# Tuning a helical minibinder against a Bacillus coahuilensis protein

The target is a cytosolic protein from Bacillus coahuilensis, or possibly one domain of it.

Target sequence: MAFRDMFRRFQQECETSDHHKENTLQTHYYKASVDHVFQSVESLIKANGYTIQTVSKEHGEIMAGKGKVFLVSTILVLRPFEVAVDFKLTTDKGSLTGAYPKLRGEIEEFYKMLDKDLTLVKR

Starting binder: NILEDRIKSNIKQIKKMIKDIKDIDDDDDDDDDKKKKKIKQLMKTISAFISTIAKIINKYYLP

Co-folded model of the target and the binder:
């Protein structure tokens, strides 16, 4: 067991990015209108038990909470019908077995649900 | 351009949240635990807006 892998397990935040080392955490891009993407992301967040705090098309963000978990989704229109969706989850609550795997699993499920509703272009 | 406008808007919100933190810190009616929770939530939101700016820059400048 690599010492660095054990340390990551206890990290209390997990986010996506274009070139993330973990393939399942690489940013998803969708061929859809920005309005459709916002609606889809908002709906999946609610379906997963989160309470929406902010929806801002102007800032390109949706913020939500579920217990000690804070969620941010970043939605960026790169060009017509090419919309990037990123997620960042943060928690105040540590875990005896590590918080990171749960946060990662939630993001993976978010993308799985989005891919069903929207047309994935790349990641 | 649209990306610049979003960066400017996020910066405005960061500035507003910093002011809100100062106002919370000056409020003598709230106990210290309430202040800490409010400030902590604002810091998380600020961090999120900073992360959004970074993602815009990376996607626009480093495609």
């Amino acid at each position: 067991m690599a010492f660095r892998d054990m340390f990551r397990r206890f990290q209390q935040e997990c986010e996506t990015s274009d070139h993330h080392k973990e393939n399942t955490l690489q940013t998803h891009y969708y061929k859809a209108s920005v309005d459709h993407v916002f609606q889809s992301v908002e709906s999946l967040i609610k379906a997963n038990g989160y309470t929406i705090q902010t929806v801002s098309k102007e800032h390109g963000e949706i913020m939500a909470g579920k217990g000690k978990v804070f969620l941010v989704s970043t939605i960026l229109v790169l060009r017509p019908f090419e919309v990037a969706v990123d997620f960042k989850l943060t928690t105040d609550k540590g875990s005896l077995t590590g918080a990171y795997p749960k946060l990662r699993g939630e993001i993976e499920e978010f993308y799985k649900m989005l891919d069903k509703d929207l047309t994935l272009v790349k990641r | 351009n649209i990306l610049e406008d979003r960066i400017k808007s996020n910066i405005k919100q960061i500035k507003k949240m910093i002011k809100d933190i100062k106002d919370i810190d000056d409020d003598d009616d709230d106990d210290d635990d309430k202040k800490k929770k409010k400030i902590k939530q604002l810091m998380k939101t600020i961090s999120a807006f900073i992360s959004t700016i970074a993602k815009i820059i990376n996607k626009y400048y480093l495609p």

The site is a face of beta strands with its bordering loops. On the target, Met63, Val72 and Leu76 offer nonpolar surface among acidic residues such as Asp18, Glu61 and Asp86. The 63-residue minibinder lays its second helix across the strands, while its first helix meets the loop carrying the target's His59.

All structures and outcomes here are computed rather than measured, with differences in binding reflecting how a structure prediction model rates each interface. Each variant is compared with its parent, the best design up to that point.

## Asparagine for Thr45, leucine for Phe49

With asparagine in place of Thr45 and leucine in place of Phe49, both on the binder's second helix, predicted binding is essentially unchanged. Asn45 rests on the target's Met63 as threonine does. The smaller Leu49 keeps the target's His59 but no longer reaches Glu61 or Met63, a loss that new contacts elsewhere may offset. The starting design remains the parent.

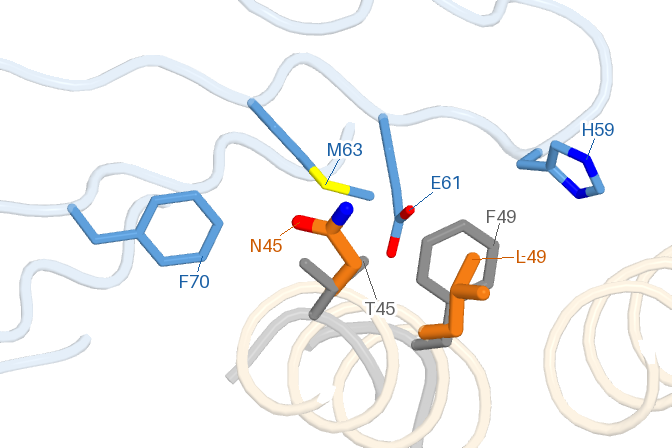
Leu49 and Asn45 near the target's His59, Glu61 and Met63, with old side chains gray, new ones orange and target residues blue. The close-ups each come from a single predicted structure, whose polar contacts are dashed; the text goes by what most predictions agree on, which may be fewer bonds.

## Lysine for Arg6, glutamate for Asn58

Lysine in place of Arg6 on the first helix, with glutamate in place of Asn58 on the second, makes predicted binding stronger. Position 6 moves its hydrogen bond from the backbone of the target's Ile75 to that of the target's Glu58. The binder's own position 58, previously unengaged, now touches the target's Ser17 and bonds to the backbone of Asp18, despite nearby negative charges. Neither change can be credited alone, and both carry forward.

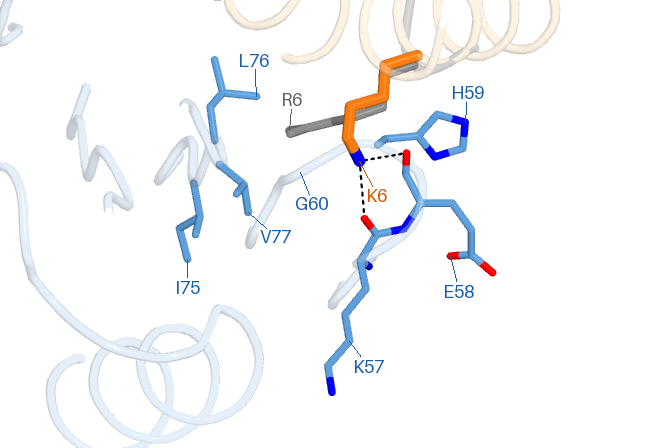
Lys6 beside the target's Glu58, His59 and Ile75.

## Arginine for Lys44

Arginine in place of Lys44 leaves predicted binding about level. Either second-helix side chain lies against the target's Phe70 and forms a salt bridge with Asp92, so a long, positive residue of either kind seems to serve. Lysine stays.

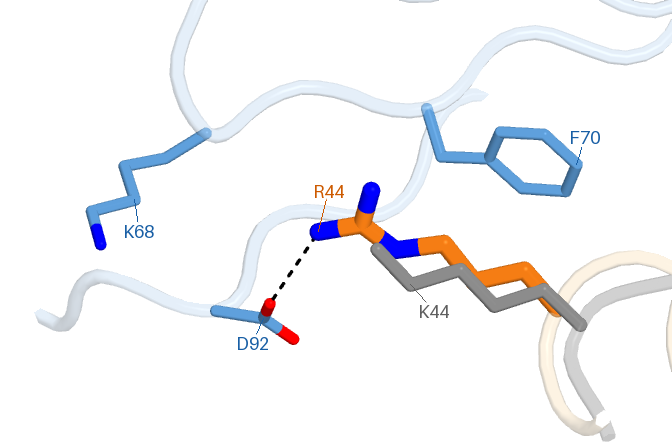
Arg44 with the target's Phe70 and Asp92.

## Alanine for Lys59

The variant with alanine in place of Lys59 ranks worse. Near the end of the second helix, the lysine pairs with the target's Asp18 and Asp86, hydrogen bonds to Thr27, and lies along Tyr29, Leu78 and Ala84. A methyl group offers neither that charge nor that reach, which probably explains why the model cannot place this binder reliably. The parent stands.

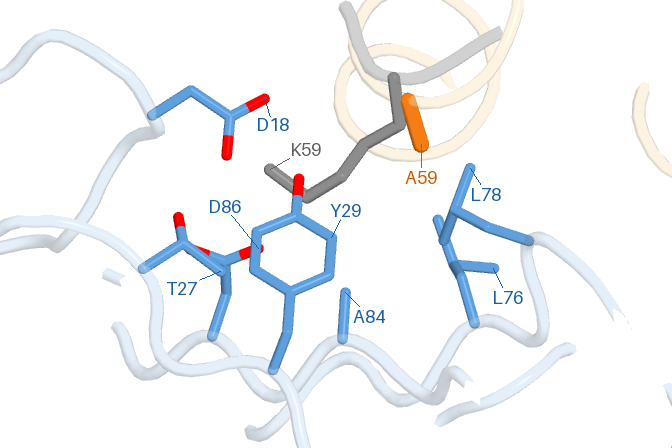
Ala59 laid onto the parent's pose, near the target's Asp18, Tyr29 and Asp86.

## Histidine for Phe49

Histidine in place of Phe49 improves predicted binding. Both rings sit against the target's His59, Glu61 and Met63, but phenylalanine can bond to Glu61 only through its backbone, whereas histidine uses its side chain. A polar ring plausibly suits this acidic neighbor better. The variant becomes the parent.

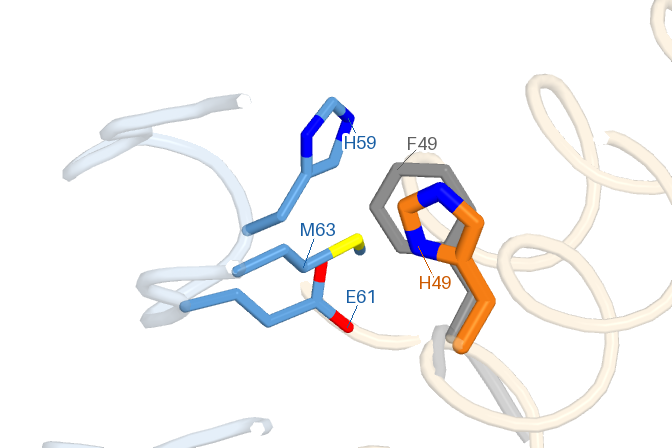
His49 among the target's His59, Glu61 and Met63.

## Threonine for Lys6, glutamate for Asp25

For threonine in place of Lys6 and glutamate in place of Asp25, both on the first helix, the predicted effect is positive. Thr6 still touches the target's His59 but gives up lysine's contact with Leu76 and its bonds to the loop backbone. Position 25 stays off the target. The binder's Ser51 gains a hydrogen bond to the target's Lys88, while several other contacts fade, so the improvement has no clear explanation. Both changes are kept.

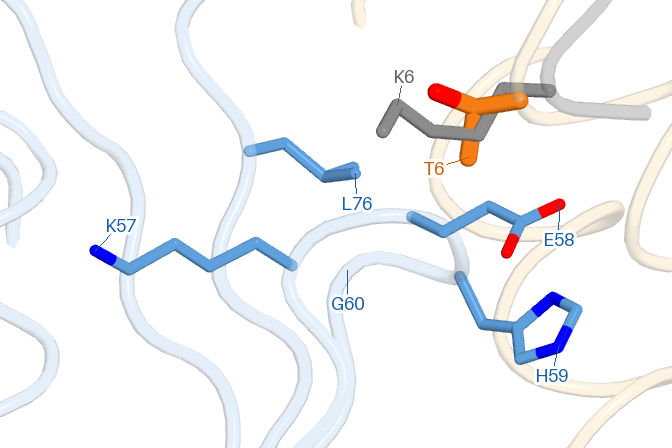
Thr6 near the target's Glu58, His59 and Leu76.

## Phenylalanine for Tyr60

Predicted binding is weaker with phenylalanine in place of Tyr60, late in the second helix. Neither residue touches the target consistently, so the contacts do not show why losing the hydroxyl matters. Tyrosine is retained.

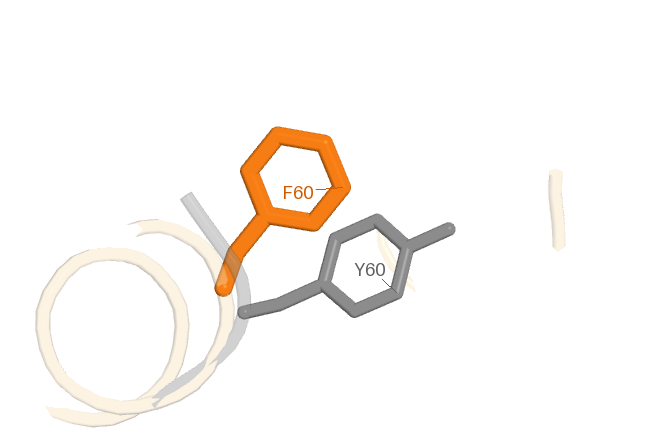
Phe60, with no target residue close enough to draw.

## Isoleucine for Lys55, asparagine for Lys59

Isoleucine in place of Lys55, together with asparagine in place of Lys59, sharply reduces predicted binding. In the parent, Lys55 forms salt bridges with the target's Glu15 and Asp86, and Lys59, a turn farther along, with Asp18 and Asp86. The variant has no dependable docked position, probably because this acidic patch loses both positive partners, though the cost cannot be divided between them. Both lysines stay.

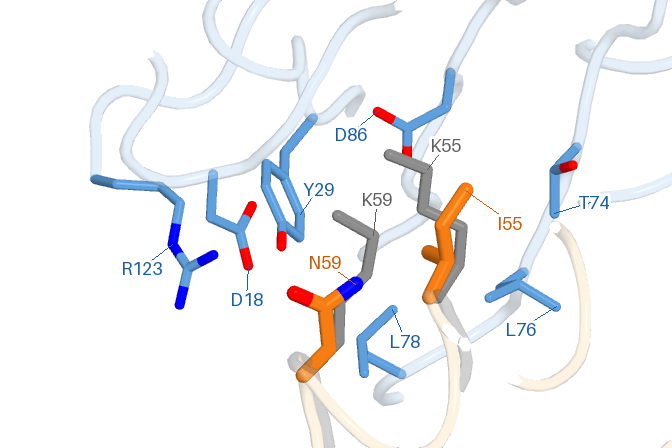
Ile55 and Asn59 laid onto the parent's pose, near the target's Asp18, Thr74 and Asp86.

## Tyrosine for His49

Tyrosine in place of His49 ranks worse. The larger ring covers the target's His59, Glu61 and Met63 but, like phenylalanine, bonds to Glu61 only through its backbone. The binder's Ser51 also loses its bond to the target's Lys88. Histidine's side-chain hydrogen bond appears to be worth more than extra packing, and the parent is unchanged.

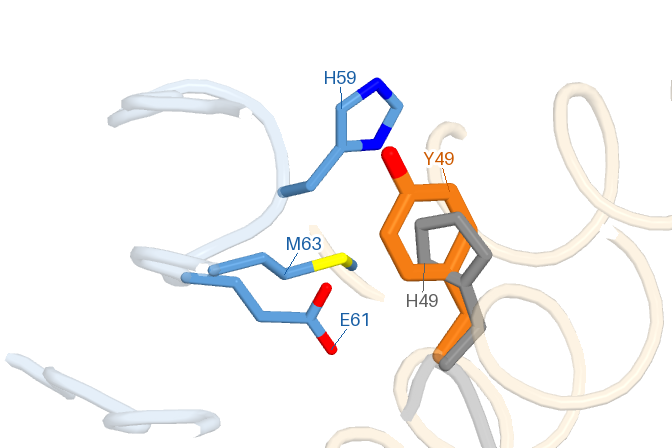
Tyr49 with the target's His59, Glu61 and Met63.

## Phenylalanine for Ala48

With phenylalanine in place of Ala48, predicted binding is much weaker. The alanine, midway along the second helix, nestles against the target's Met63 and Val72. The variant's placement is uncertain, which suggests that a bulky ring has no room between helix and strands, even on a nonpolar patch. The change is dropped.

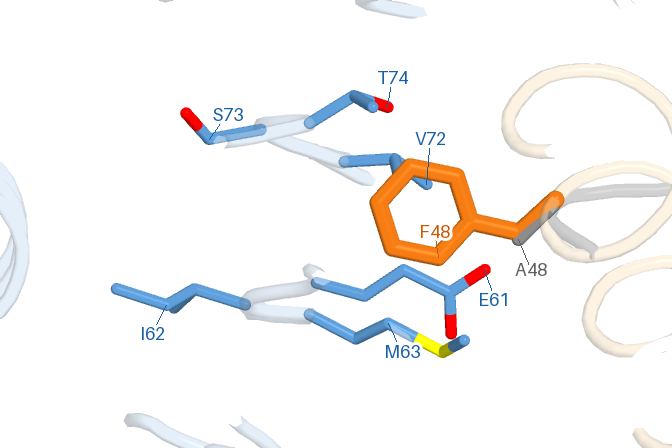
Phe48 laid onto the parent's pose, near the target's Met63, Val72 and Thr74.

## Tyrosine for His49, glutamate for Ser51

Combining tyrosine in place of His49 with glutamate in place of Ser51 has a strongly negative predicted effect. The parent's side chains hydrogen bond to the target's Glu61 and Lys88 respectively, while the variant finds no convincing fit. Tyr49 alone costs less, so Glu51 probably adds to the damage, perhaps through its size or repulsion from the target's Glu15. Neither is kept.

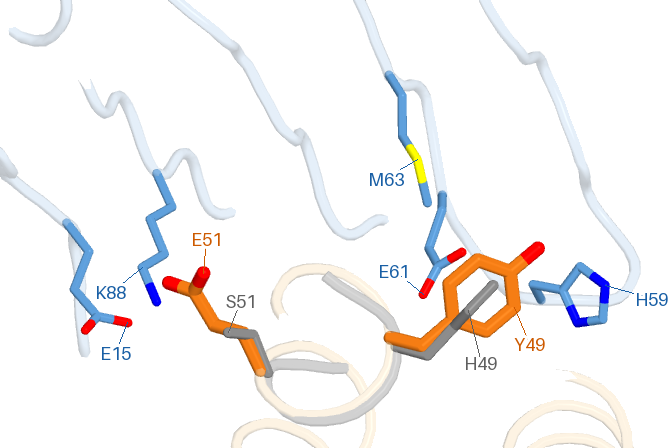
Tyr49 and Glu51 laid onto the parent's pose, near the target's Glu15, Glu61 and Lys88.

## Aspartate for Gln41, arginine for Lys59

Aspartate in place of Gln41 and arginine in place of Lys59 leave predicted binding much the same. Gln41, on the second helix, only grazes the target's Gln53 and Phe70, and Asp41 makes no lasting contact. Arg59 preserves the salt bridges to the target's Asp18 and Asp86, consistent with this position needing a long, positive side chain. The parent carries on.

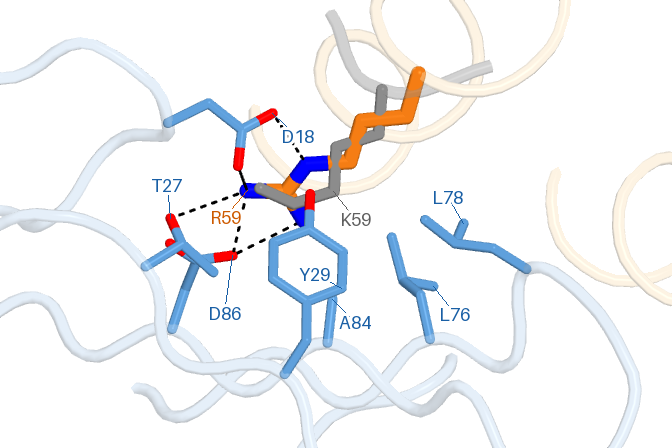
Arg59 near the target's Asp18, Thr27, Tyr29 and Asp86.

## Lysine for Gln13

The variant with lysine in place of Gln13 ranks far worse. Glutamine sits against the target's His59, which lysine merely brushes. Nearby on the binder, Ser9 and Asn10 lose hydrogen bonds to the target's Glu58 and the His59 backbone, suggesting that the first helix's hold on this loop loosens. Glutamine remains.

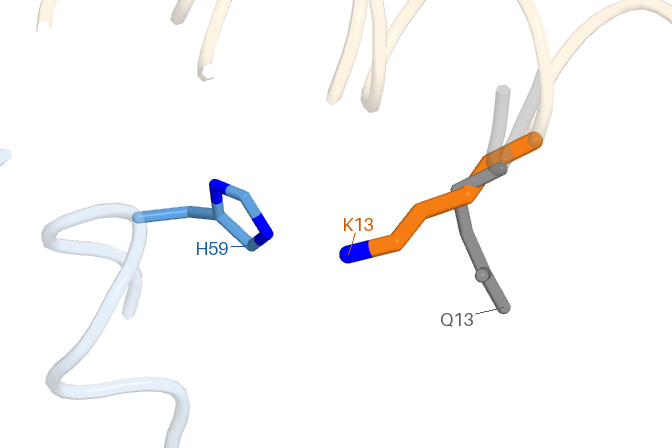
Lys13 beside the target's His59.

## Aspartate for Lys40

Predicted binding is stronger with aspartate in place of Lys40, early in the second helix. The lysine's salt bridge to the target's Asp92 disappears, and aspartate makes no regular contact of its own. The binder's Thr52 gains a hydrogen bond to the target's Thr74, but the contacts do not settle the cause. This variant is the new parent.

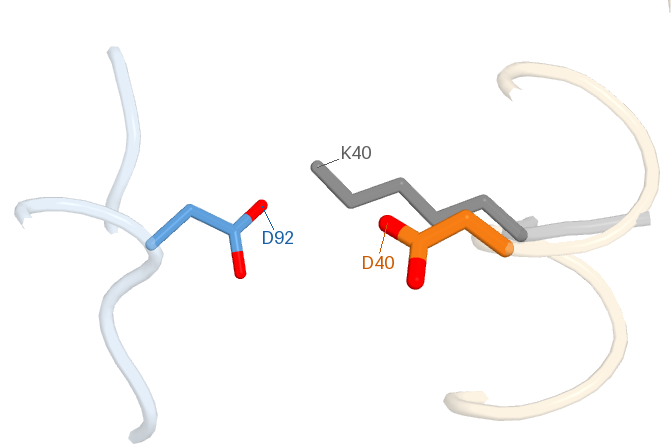
Asp40 and the target's Asp92.

## Asparagine for Pro63

Asparagine in place of Pro63, the binder's last residue, reduces predicted binding. Proline stays clear of the target, and asparagine only skims its Asp18 and His19. The binder's Lys55 loses its salt bridge to the target's Asp86, so a more flexible tail may unsettle this end of the interface. Proline stays.

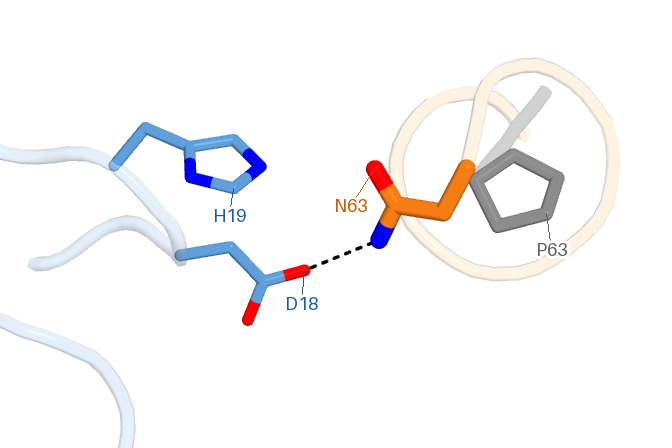
Asn63 near the target's Asp18 and His19.

## Aspartate for Ser47

Aspartate in place of Ser47 makes no appreciable difference to predicted binding. This second-helix position goes from a glancing contact with the target's Lys88 to a salt bridge. Such pairs can yield little when both charges are already well solvated by water. The change is not adopted.

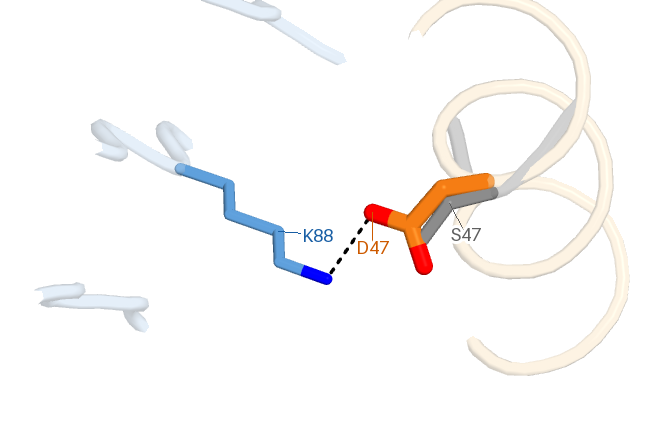
Asp47 with the target's Lys88.

## Asparagine for Asp40

With asparagine in place of Asp40, the variant ranks about the same. Neither residue engages the target, and the bond from the binder's Thr52 to the target's Thr74 lapses without evident cost. The earlier gain here may therefore owe more to removing lysine than to adding negative charge. Aspartate is retained.

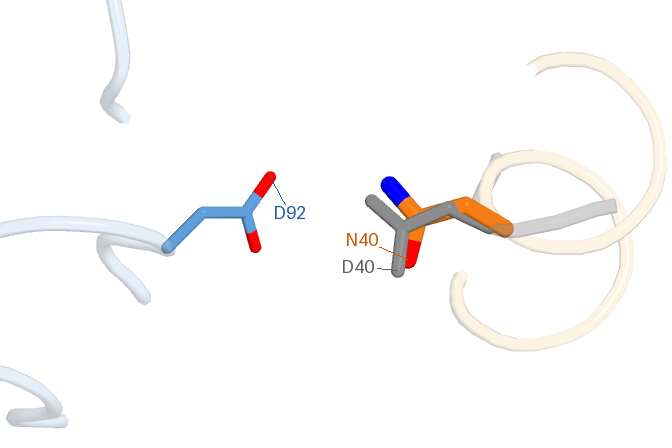
Asn40 and the target's Asp92.

## Lysine for Ile2

The predicted effect of lysine in place of Ile2 is neutral. At the start of the first helix, neither side chain makes sustained contact with the target, which fits that indifference. The parent is kept.

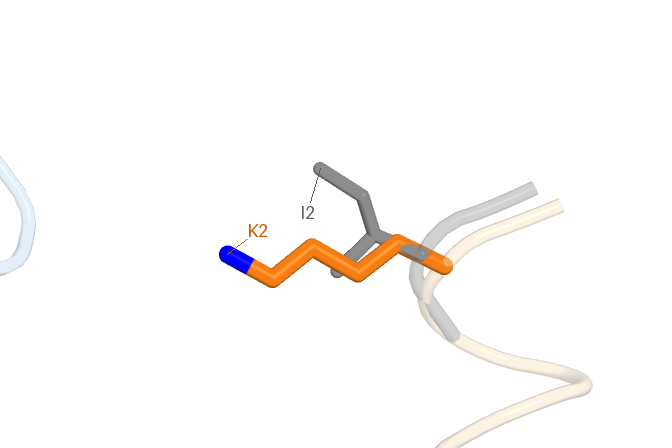
Lys2, with no target residue near enough to draw.

## What this target wants from a binder

The best design is the variant that introduces Asp40, and it also carries Thr6, Glu25, His49 and Glu58. It ranks far better than the start, and its interface is predicted with confidence.

Final binder: NILEDTIKSNIKQIKKMIKDIKDIEDDDDDDDDKKKKKIDQLMKTISAHISTIAKIIEKYYLP

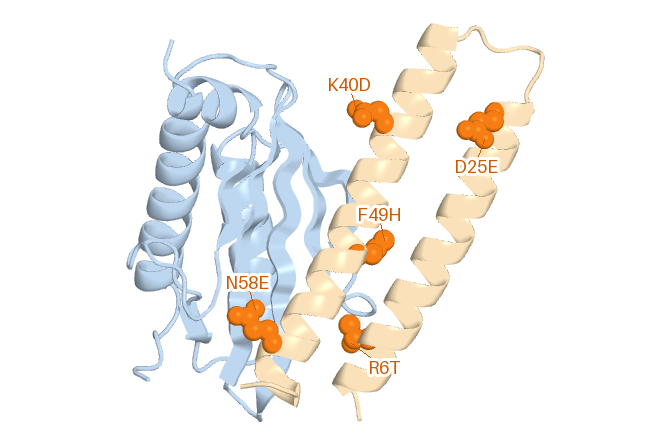
The final complex, with the target pale blue, the binder pale orange and side chains that differ from the start as orange spheres.

The predictions favor long, positive side chains facing the target's acidic patch of Glu15, Asp18 and Asp86. The binder's Lys55 and Lys59 supply them, and arginine appears acceptable at 59. Either lysine or arginine serves at binder position 44, beside the target's Phe70 and Asp92.

In the middle of the second helix, the model prefers a small alanine at 48 over the target's Met63 and Val72, histidine at 49 to bond with the target's Glu61, and serine at 51 near the target's Lys88. The binder's Thr52 and Ile56, never varied, contact the target's Thr74 and Leu76 respectively. On the first helix, Ser9, Asn10 and a neutral Gln13 hold the target's His59 loop.

The predictions argue against bulk at binder position 48, phenylalanine or tyrosine at 49, lysine at 13, short neutral residues at 59 and probably glutamate at 51. They also favor keeping the binder's Tyr60 and Pro63, although neither steadily touches the target. Salt bridges are not all equal here: adding one at binder position 47 brings no predicted gain, and position 40 ranks better without its original one.